An exposed tryptophan sat on one strand of the target, an SH3 domain-containing protein from Streptomyces. The starting nanobody leaned on it with CDR1 and CDR3, while CDR2 rested against a target tyrosine. All the structures and binding outcomes here were computed, and none was measured.

Target sequence: MRMRAKVVTTIAAGLLAAAGMSAPTAAAVGQDTRAPASGQTVTNTWVYTWTSANIRSCASTQCSINYTVPANYELSAICWAHGQWVSQNGVSHDKWVLLGSGSSWIWGGLLKGNQTGNVPNQC

Starting nanobody: QVQLQESGGGSVQAGGSLRLSCVASGSTSNIRFMDWYRQAPGKQRELVAGIIRSGSTAYGDFVKGRFTISRDNAKNTVYLQMDSLKPEDTAVYYCAAYRKVTDRTYEVYWGHGTQVTVSS

Predicted structure:
């Protein structure tokens, strides 16, 4: 059960905020002390962009862009997976890197280092 | 070991502005960076803005230049200036802080969130 979100995806694993006490309305979510869990340790690889990069909702250039980062931006990476083959700037491969949020992906060709930005483990 | 306190949330009309603050206290010496996230009812939490040690910033695609993140390193505080607010910006806004433990691990800390409500 790995933390993401810049590592907080463990809330998806749900240390469901203990209380379970309030009625489960949308308003209760917004007013509740039910924040994502704090103090969780995350194992990561720090990766760095060499150029401006789109960070996407899945491992494909057809997926929506969650955010964009400039060159030399630092990101927390969890693992890599096969996704869309991309050919850009003389590099061609299908390795995509899952970022700490657990819901954001970058094509490894945008990272300094090897095809996965030196992320060692496959998801 | 780290406590985060958000402030500055509230209700505004569309087109209005709010400024959020997040102050970190406790074992703050190894905080690497701080981010803002938001979560609306029925949606997944999403990055609003991030700032790394160099001062370089990133913004969620939906921001479209309307928000500005800044950090006061001496105070371990990040700010989110939110301008041109829209009803779709209605959400709970969470501050996150990332404390380095080793070169391959960090701890994540979250605030309790502050509600932002933007009415038409």
């Amino acid at each position: 059960m790995r933390m993401r979100a810049k590592v907080v995806t463990t809330i998806a694993a749900g240390l469901l905020a203990a209380a379970g006490m309030s009625a489960p309305t949308a308003a209760a979510v917004g007013q509740d002390t039910r924040a994502p869990a704090s103090g969780q340790t995350v194992t990561n690889t720090w990766v760095y962009t060499w150029t401006s990069a789109n960070i996407r909702s899945c491992a494909s250039t057809q997926c929506s862009i969650n955010y964009t980062v400039p060159a030399n931006y630092e990101l927390s990476a969890i693992c890599w997976a096969h996704g869309q083959w991309v050919s850009q700037n003389g590099v061609s491969h299908d390795k995509w890197v899952l970022l700490g949020s657990g819901s954001s992906w970058i094509w490894g060709g945008l990272l300094k280092g090897n095809q996965t930005g030196n992320v060692p483990n496959q998801c | 070991q780290v406590q985060l306190q958000e402030s500055g949330g509230g209700s505004v009309q569309a087109g209005g502005s709010l400024r959020l603050s997040c102050v970190a206290s406790g074992s703050t010496s190894n905080i690497r960076f701080m981010d803002w996230y938001r979560q609306a009812p029925g949606k997944q939490r999403e990055l609003v803005a991030g700032i790394i040690r160099s001062g370089s910033t990133a913004y969620g695609d939906f921001v479209k230049g309307r928000f500005t993140i800044s950090r006061d390193n001496a105070k371990n505080t990040v700010y989110l200036q939110m301008d041109s607010l829209k009803p779709e910006d209605t959400a709970v806004y969470y501050c996150a802080a990332y404390r380095k433990v080793t070169d391959r691990t960090y701890e994540v800390y979250w605030g309790h969130g502050t509600q932002v409500t933007v009415s038409s």

Residues are numbered sequentially along each chain, without an antibody numbering scheme.

The first design introduced Y98D in CDR3, where Tyr98 had no stable contact with the target. Carrying it, the binder was predicted to bind worse than the start, which remained the running best. Asp98 found no partner either, and the pose moved, so the contacts left the loss unexplained.

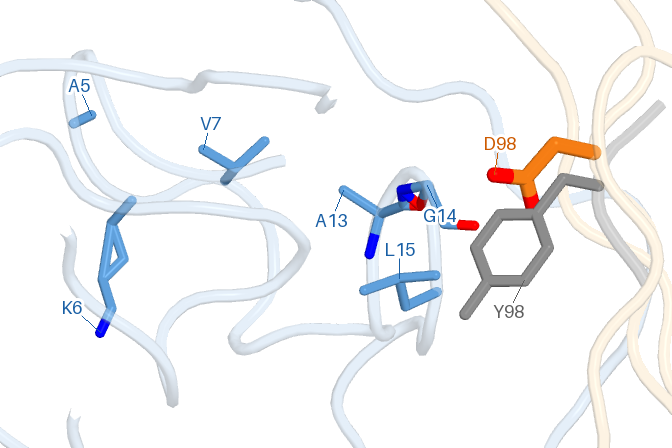
Y98D, with the old side chain in gray, the new one in orange, and target residues including Ala5, Lys6 and Val7 in blue. Dashes in these pictures mark polar contacts in a single prediction; the description keeps to bonds found in a majority of the models.

The next design combined S56Q in CDR2 with Y106A in CDR3. Ser56 had rested against target Tyr73, while Tyr106 lay across target Val42, Asn44 and Trp46 and hydrogen-bonded to Ser76. The variant was expected to gain affinity and became the running best. Gln56 additionally reached target Pro70 and hydrogen-bonded to the Ala71 backbone. Ala106 kept its backbone bond to target Val42, and in a shifted pose binder Tyr98 and Lys100 met target Ser76 and Trp46, respectively. Either the longer reach or the lost bulk could have helped, as neither mutation was tried alone.

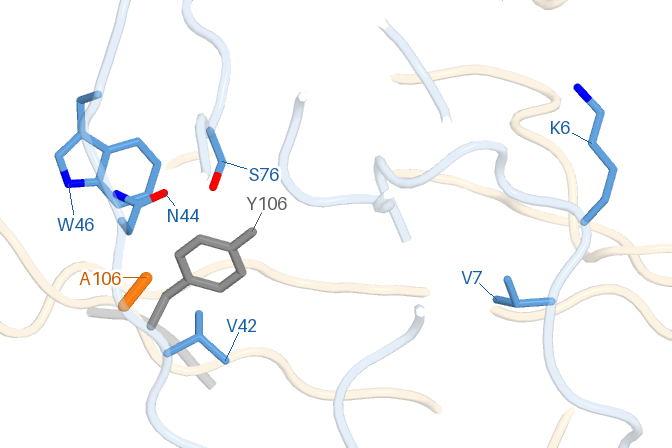
Y106A beside target Val42, Asn44, Trp46 and Ser76.

G50D replaced a CDR2 glycine that had only grazed target Tyr73. In silico, affinity declined relative to the running best. Asp50 hydrogen-bonded to that tyrosine, but binder Gln56 came away from target Pro70. The new bonds may not have repaid the cost of stripping water from a carboxylate in a tight space.

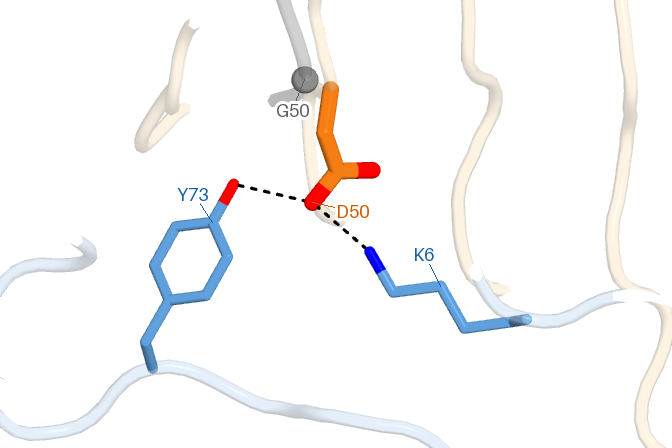
G50D with target Lys6 and Tyr73.

A106T changed the binder alanine lying against target Asn44 and Trp46. With this mutation, the binder was modelled as binding more weakly than the running best. Thr106 gained a hydrogen bond to target Asn44, but the pose shifted and binder Tyr98, Arg104 and Val108 lost packing contacts. A branched side chain probably fitted poorly so close to the target strand.

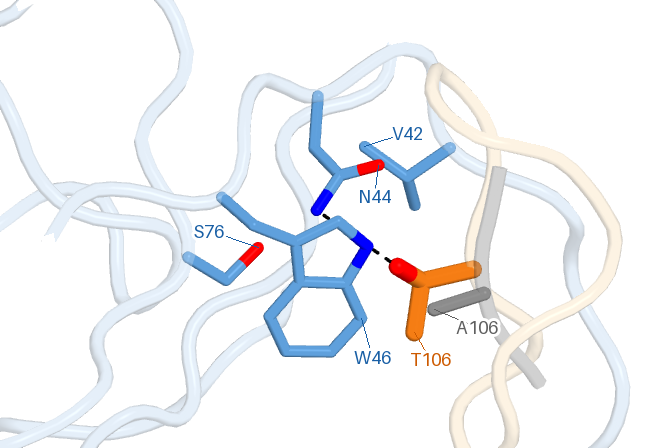
A106T among target Val42, Asn44, Trp46 and Ser76.

A58L enlarged a CDR2 alanine that had sat against target Val69 and Tyr73. The variant was predicted to lose a great deal of affinity. Leu58 touched target Tyr67 in place of Val69, and the binder moved, pulling its Gln56 off target Pro70 and Ala71. Leucine was likely too large for the space.

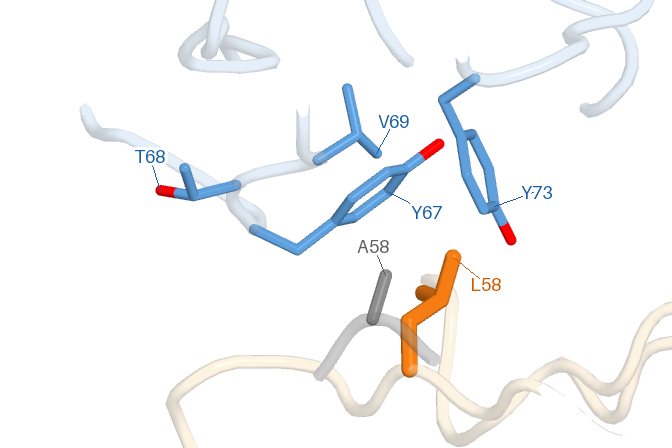
A58L with target Tyr67, Val69 and Tyr73.

Another design paired R32V with Y98D. In CDR1, Arg32 had contacted target Trp46, hydrogen-bonded to Tyr48 and formed a salt bridge with Glu74, while binder Tyr98 now touched target Ser76. Computed affinity fell far below that of the running best. In the altered pose, Val32 retained only target Trp46, and Asp98 made little contact. Losing the salt bridge plausibly hurt, but Y98D had been unfavorable in the starting design, so the blame could not be divided.

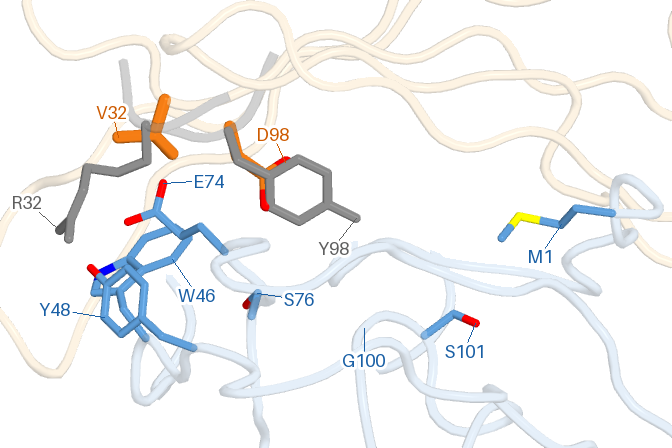
R32V and Y98D with target Trp46, Tyr48, Glu74 and Ser76.

G50Y put an aromatic ring on the binder glycine beside target Tyr73. Carrying it, the binder was predicted to bind far worse than the running best. No reliable pose emerged, so there were no contacts to interpret. Together with G50D, the result suggested little room for a side chain here.

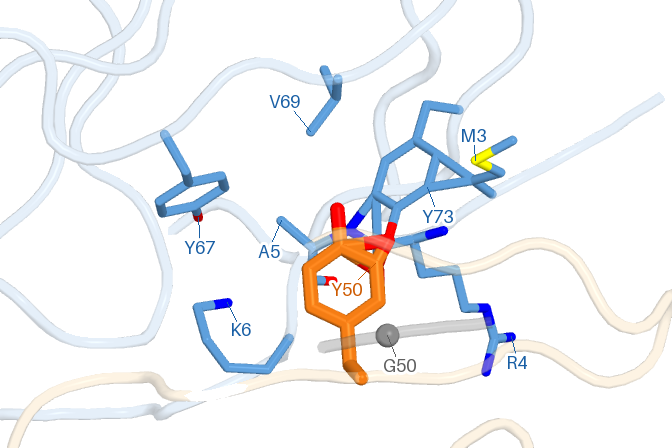
G50Y with target residues including Tyr67, Val69 and Tyr73.

T57D altered a CDR2 threonine that had brushed target Pro70 and Tyr73. The variant was expected to lose much of its affinity. The binder could not be placed with confidence, and the threonine's faint contacts did not explain so large a drop.

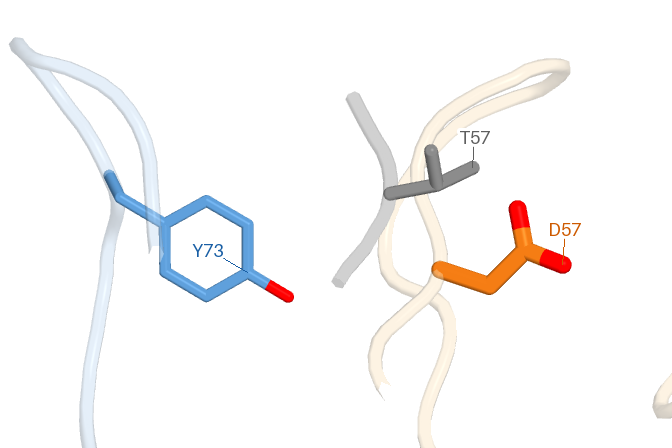
T57D with target Tyr73.

Q56F replaced the binder glutamine that touched target Pro70 and Tyr73 and bonded to the Ala71 backbone. In silico, affinity declined steeply relative to the running best. The pose was again uncertain. Phenylalanine's side chain cannot donate that hydrogen bond, and its rigid ring may have fitted badly where serine and glutamine had both been accommodated.

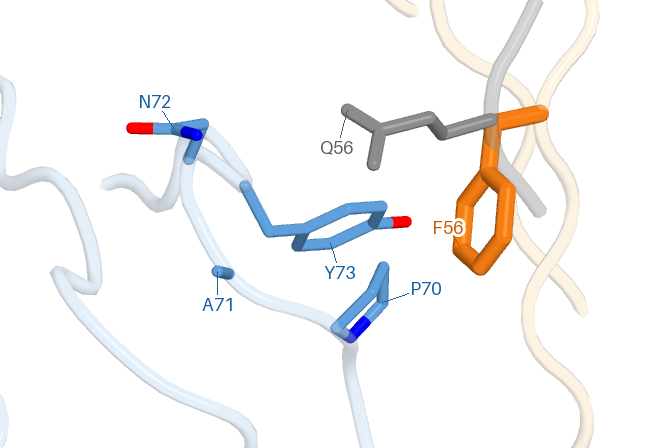
Q56F with target Pro70, Ala71, Asn72 and Tyr73.

F33E changed the CDR1 phenylalanine resting on target Trp46. With glutamate there, predicted binding was far weaker than for the running best. Glu33 left the tryptophan and only skimmed target Ser76, Gly100 and Ser101 as the binder shifted. A negative charge was probably a poor substitute for nonpolar contact, especially near target Glu74.

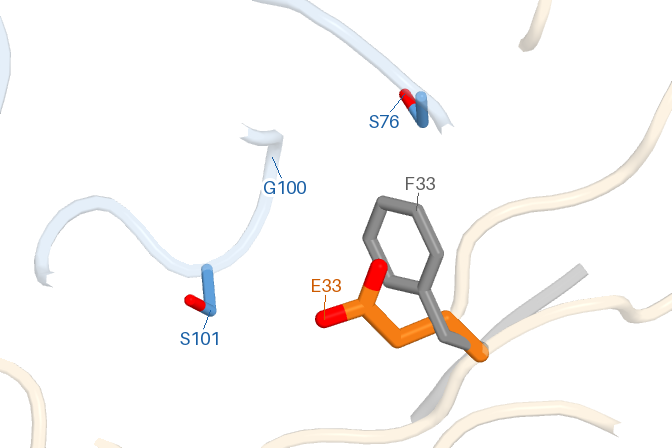
F33E with target Ser76, Gly100 and Ser101, the old binder overlaid on the new pose.

F33I exchanged that same ring on target Trp46 for a branched aliphatic side chain. The variant was predicted to gain substantial affinity and became the running best. Ile33 held the tryptophan and also reached target Leu75. Meanwhile, the backbone of binder Gly50 bonded to target Tyr73, and binder Ile52 met target Glu74. Shedding the ring while keeping nonpolar contact seemingly let CDR2 settle closer.

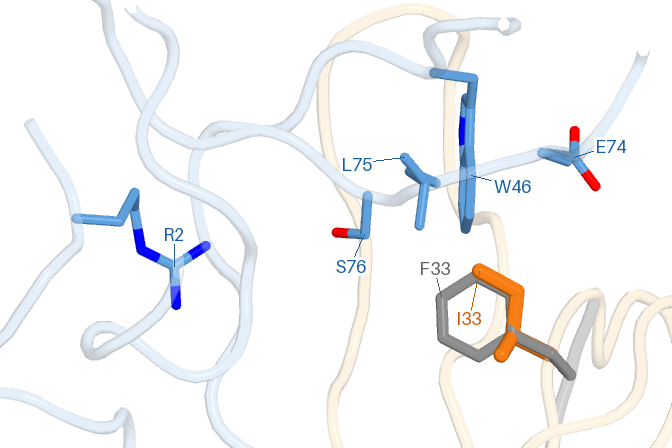
F33I among target Trp46, Glu74, Leu75 and Ser76.

Y109H changed a CDR3 tyrosine that lay against target Gly39. Carrying it, the binder was modelled as binding like the running best, and the mutation was not kept. His109 barely reached target Ser38 and Gly39, suggesting that the tyrosine's contact had contributed little.

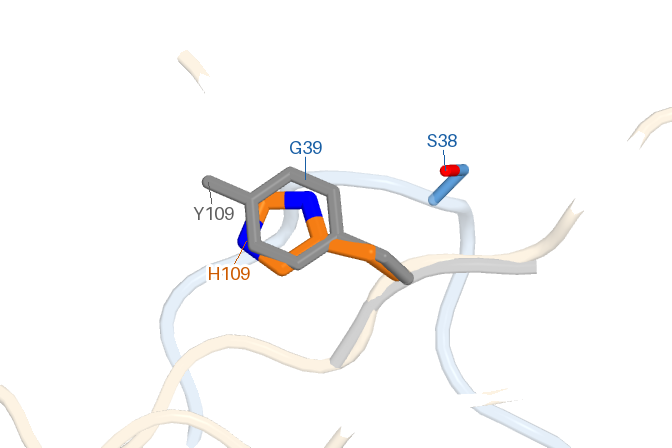
Y109H with target Ser38 and Gly39.

I33K put a positive charge where the binder's isoleucine had touched target Trp46 and Leu75. The variant was expected to keep about the same affinity, so isoleucine stayed. Lys33 still lay against the tryptophan and hydrogen-bonded to target Tyr73, while contacts elsewhere were traded. Its methylene chain could plausibly supply the nonpolar surface, and its charge, unlike glutamate's, suited the neighborhood of target Glu74.

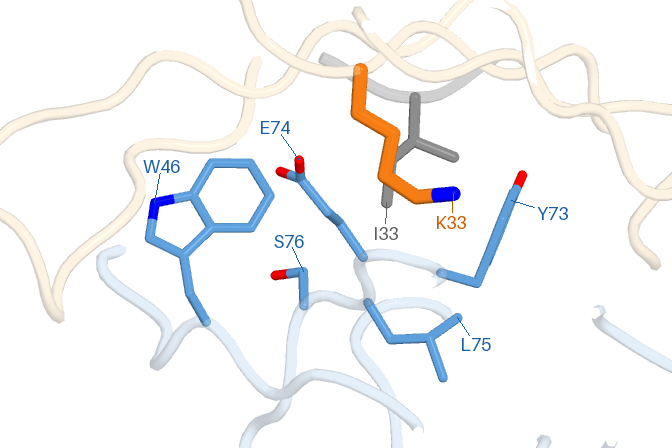
I33K with target Trp46, Tyr73, Glu74 and Leu75.

Y109L revisited the binder tyrosine on target Gly39. In silico, affinity was on par with the running best, which stayed unchanged. Leu109 touched target Thr41 instead, and binder Arg53 gained a salt bridge with target Glu74 while other CDR2 contacts lapsed. With three different side chains faring alike, this position looked permissive.

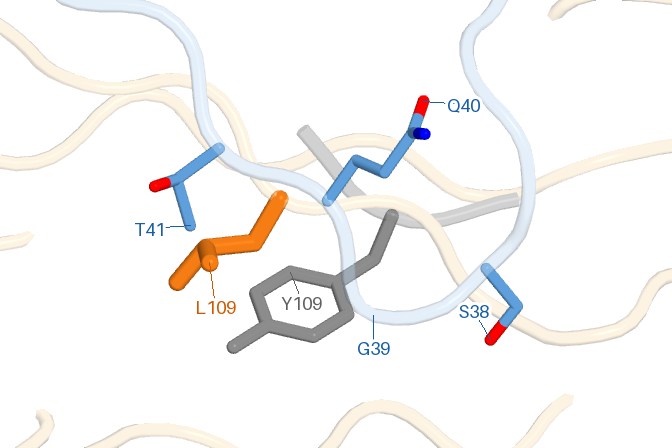
Y109L along target Ser38, Gly39, Gln40 and Thr41.

T105A trimmed a CDR3 threonine that had leaned on target Thr41. With this mutation, the binder was predicted to bind better, and it became the running best. Ala105 gave up that contact and made a backbone hydrogen bond to target Asn44, although binder Ala106 stopped packing against that residue. The smaller side chain may have eased the backbone's approach to the target.

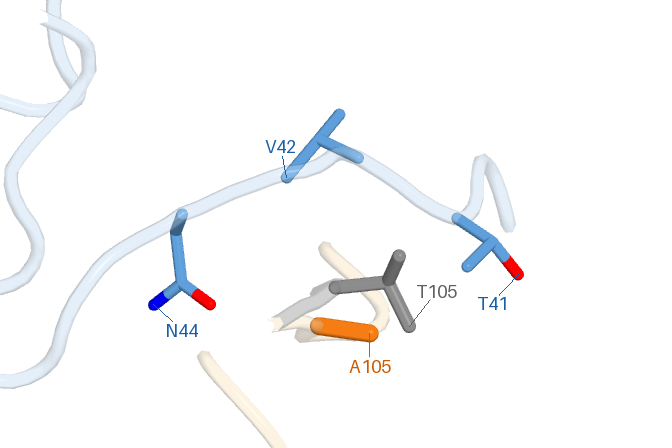
T105A with target Thr41, Val42 and Asn44.

D103N neutralized a CDR3 aspartate at the fringe of target Asn44, Thr45 and Trp46. The variant was predicted to roughly match the affinity of the running best and was not carried forward. Asn103 made the same glancing contacts, so the charge probably mattered little.

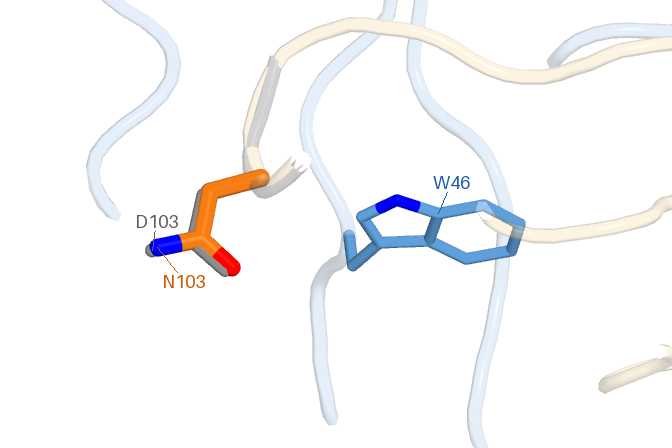
D103N with target Trp46.

R104P replaced a CDR3 arginine that paired backbones with target Asn44, hydrogen-bonded to Thr45 and touched Pro120. Computed affinity dropped sharply relative to the running best. Pro104 rested on target Thr45 and bonded to the Trp46 backbone instead, and in the shifted pose binder Ala105 also lost its bond to target Asn44. Proline has no backbone NH and restricts the chain's shape, which likely forced a less favorable pairing.

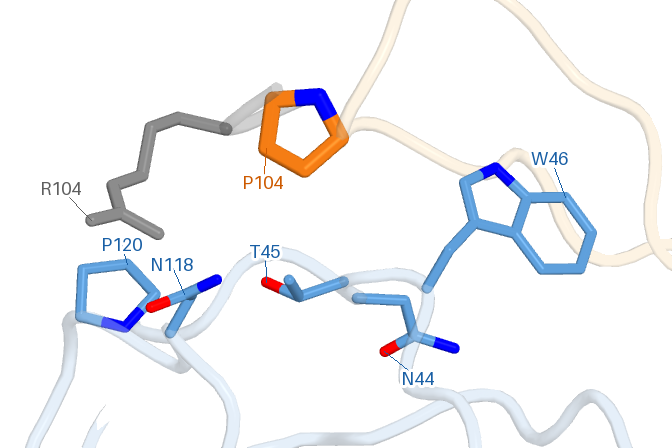
R104P with target Asn44, Thr45, Trp46 and Pro120.

The best design overall carried F33I, S56Q, T105A and Y106A, and was predicted to bind far better than the start, with a confidently modelled interface.

Final nanobody: QVQLQESGGGSVQAGGSLRLSCVASGSTSNIRIMDWYRQAPGKQRELVAGIIRSGQTAYGDFVKGRFTISRDNAKNTVYLQMDSLKPEDTAVYYCAAYRKVTDRAAEVYWGHGTQVTVSS

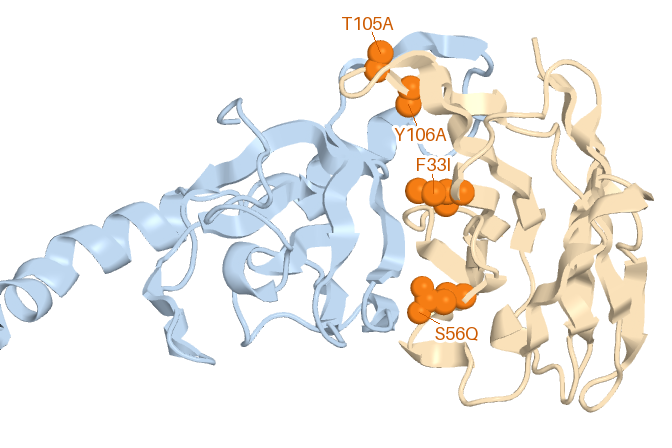
The whole final complex, with the target in pale blue, the binder in pale orange and the side chains that differ from the start as orange spheres.

Against this target, the predictions favored a CDR3 that ran along the target's Gly39 to Trp46 stretch, held by backbone hydrogen bonds from binder positions 104, 105, 106 and 108. Alanine did best among the residues tried at 105 and 106, and arginine was worth keeping at 104. Target Trp46 was best covered by isoleucine or lysine at binder position 33, next to Arg32 and its salt bridge with target Glu74. Around target Tyr73, the favored CDR2 kept Gly50 and Ala58 small, retained Thr57 and offered a polar side chain at 56, though glutamine's gain was only seen together with Y106A. Binder positions 103 and 109 tolerated the changes tried.

The predictions argued against bulk at binder positions 50 and 58, phenylalanine at 56, threonine at 106, proline at 104, and acidic residues at 33, 50, 57 and 98. An added hydrogen bond did not ensure better predicted binding, and the favored side chains appeared to be those that left room for their neighbors to reach the target.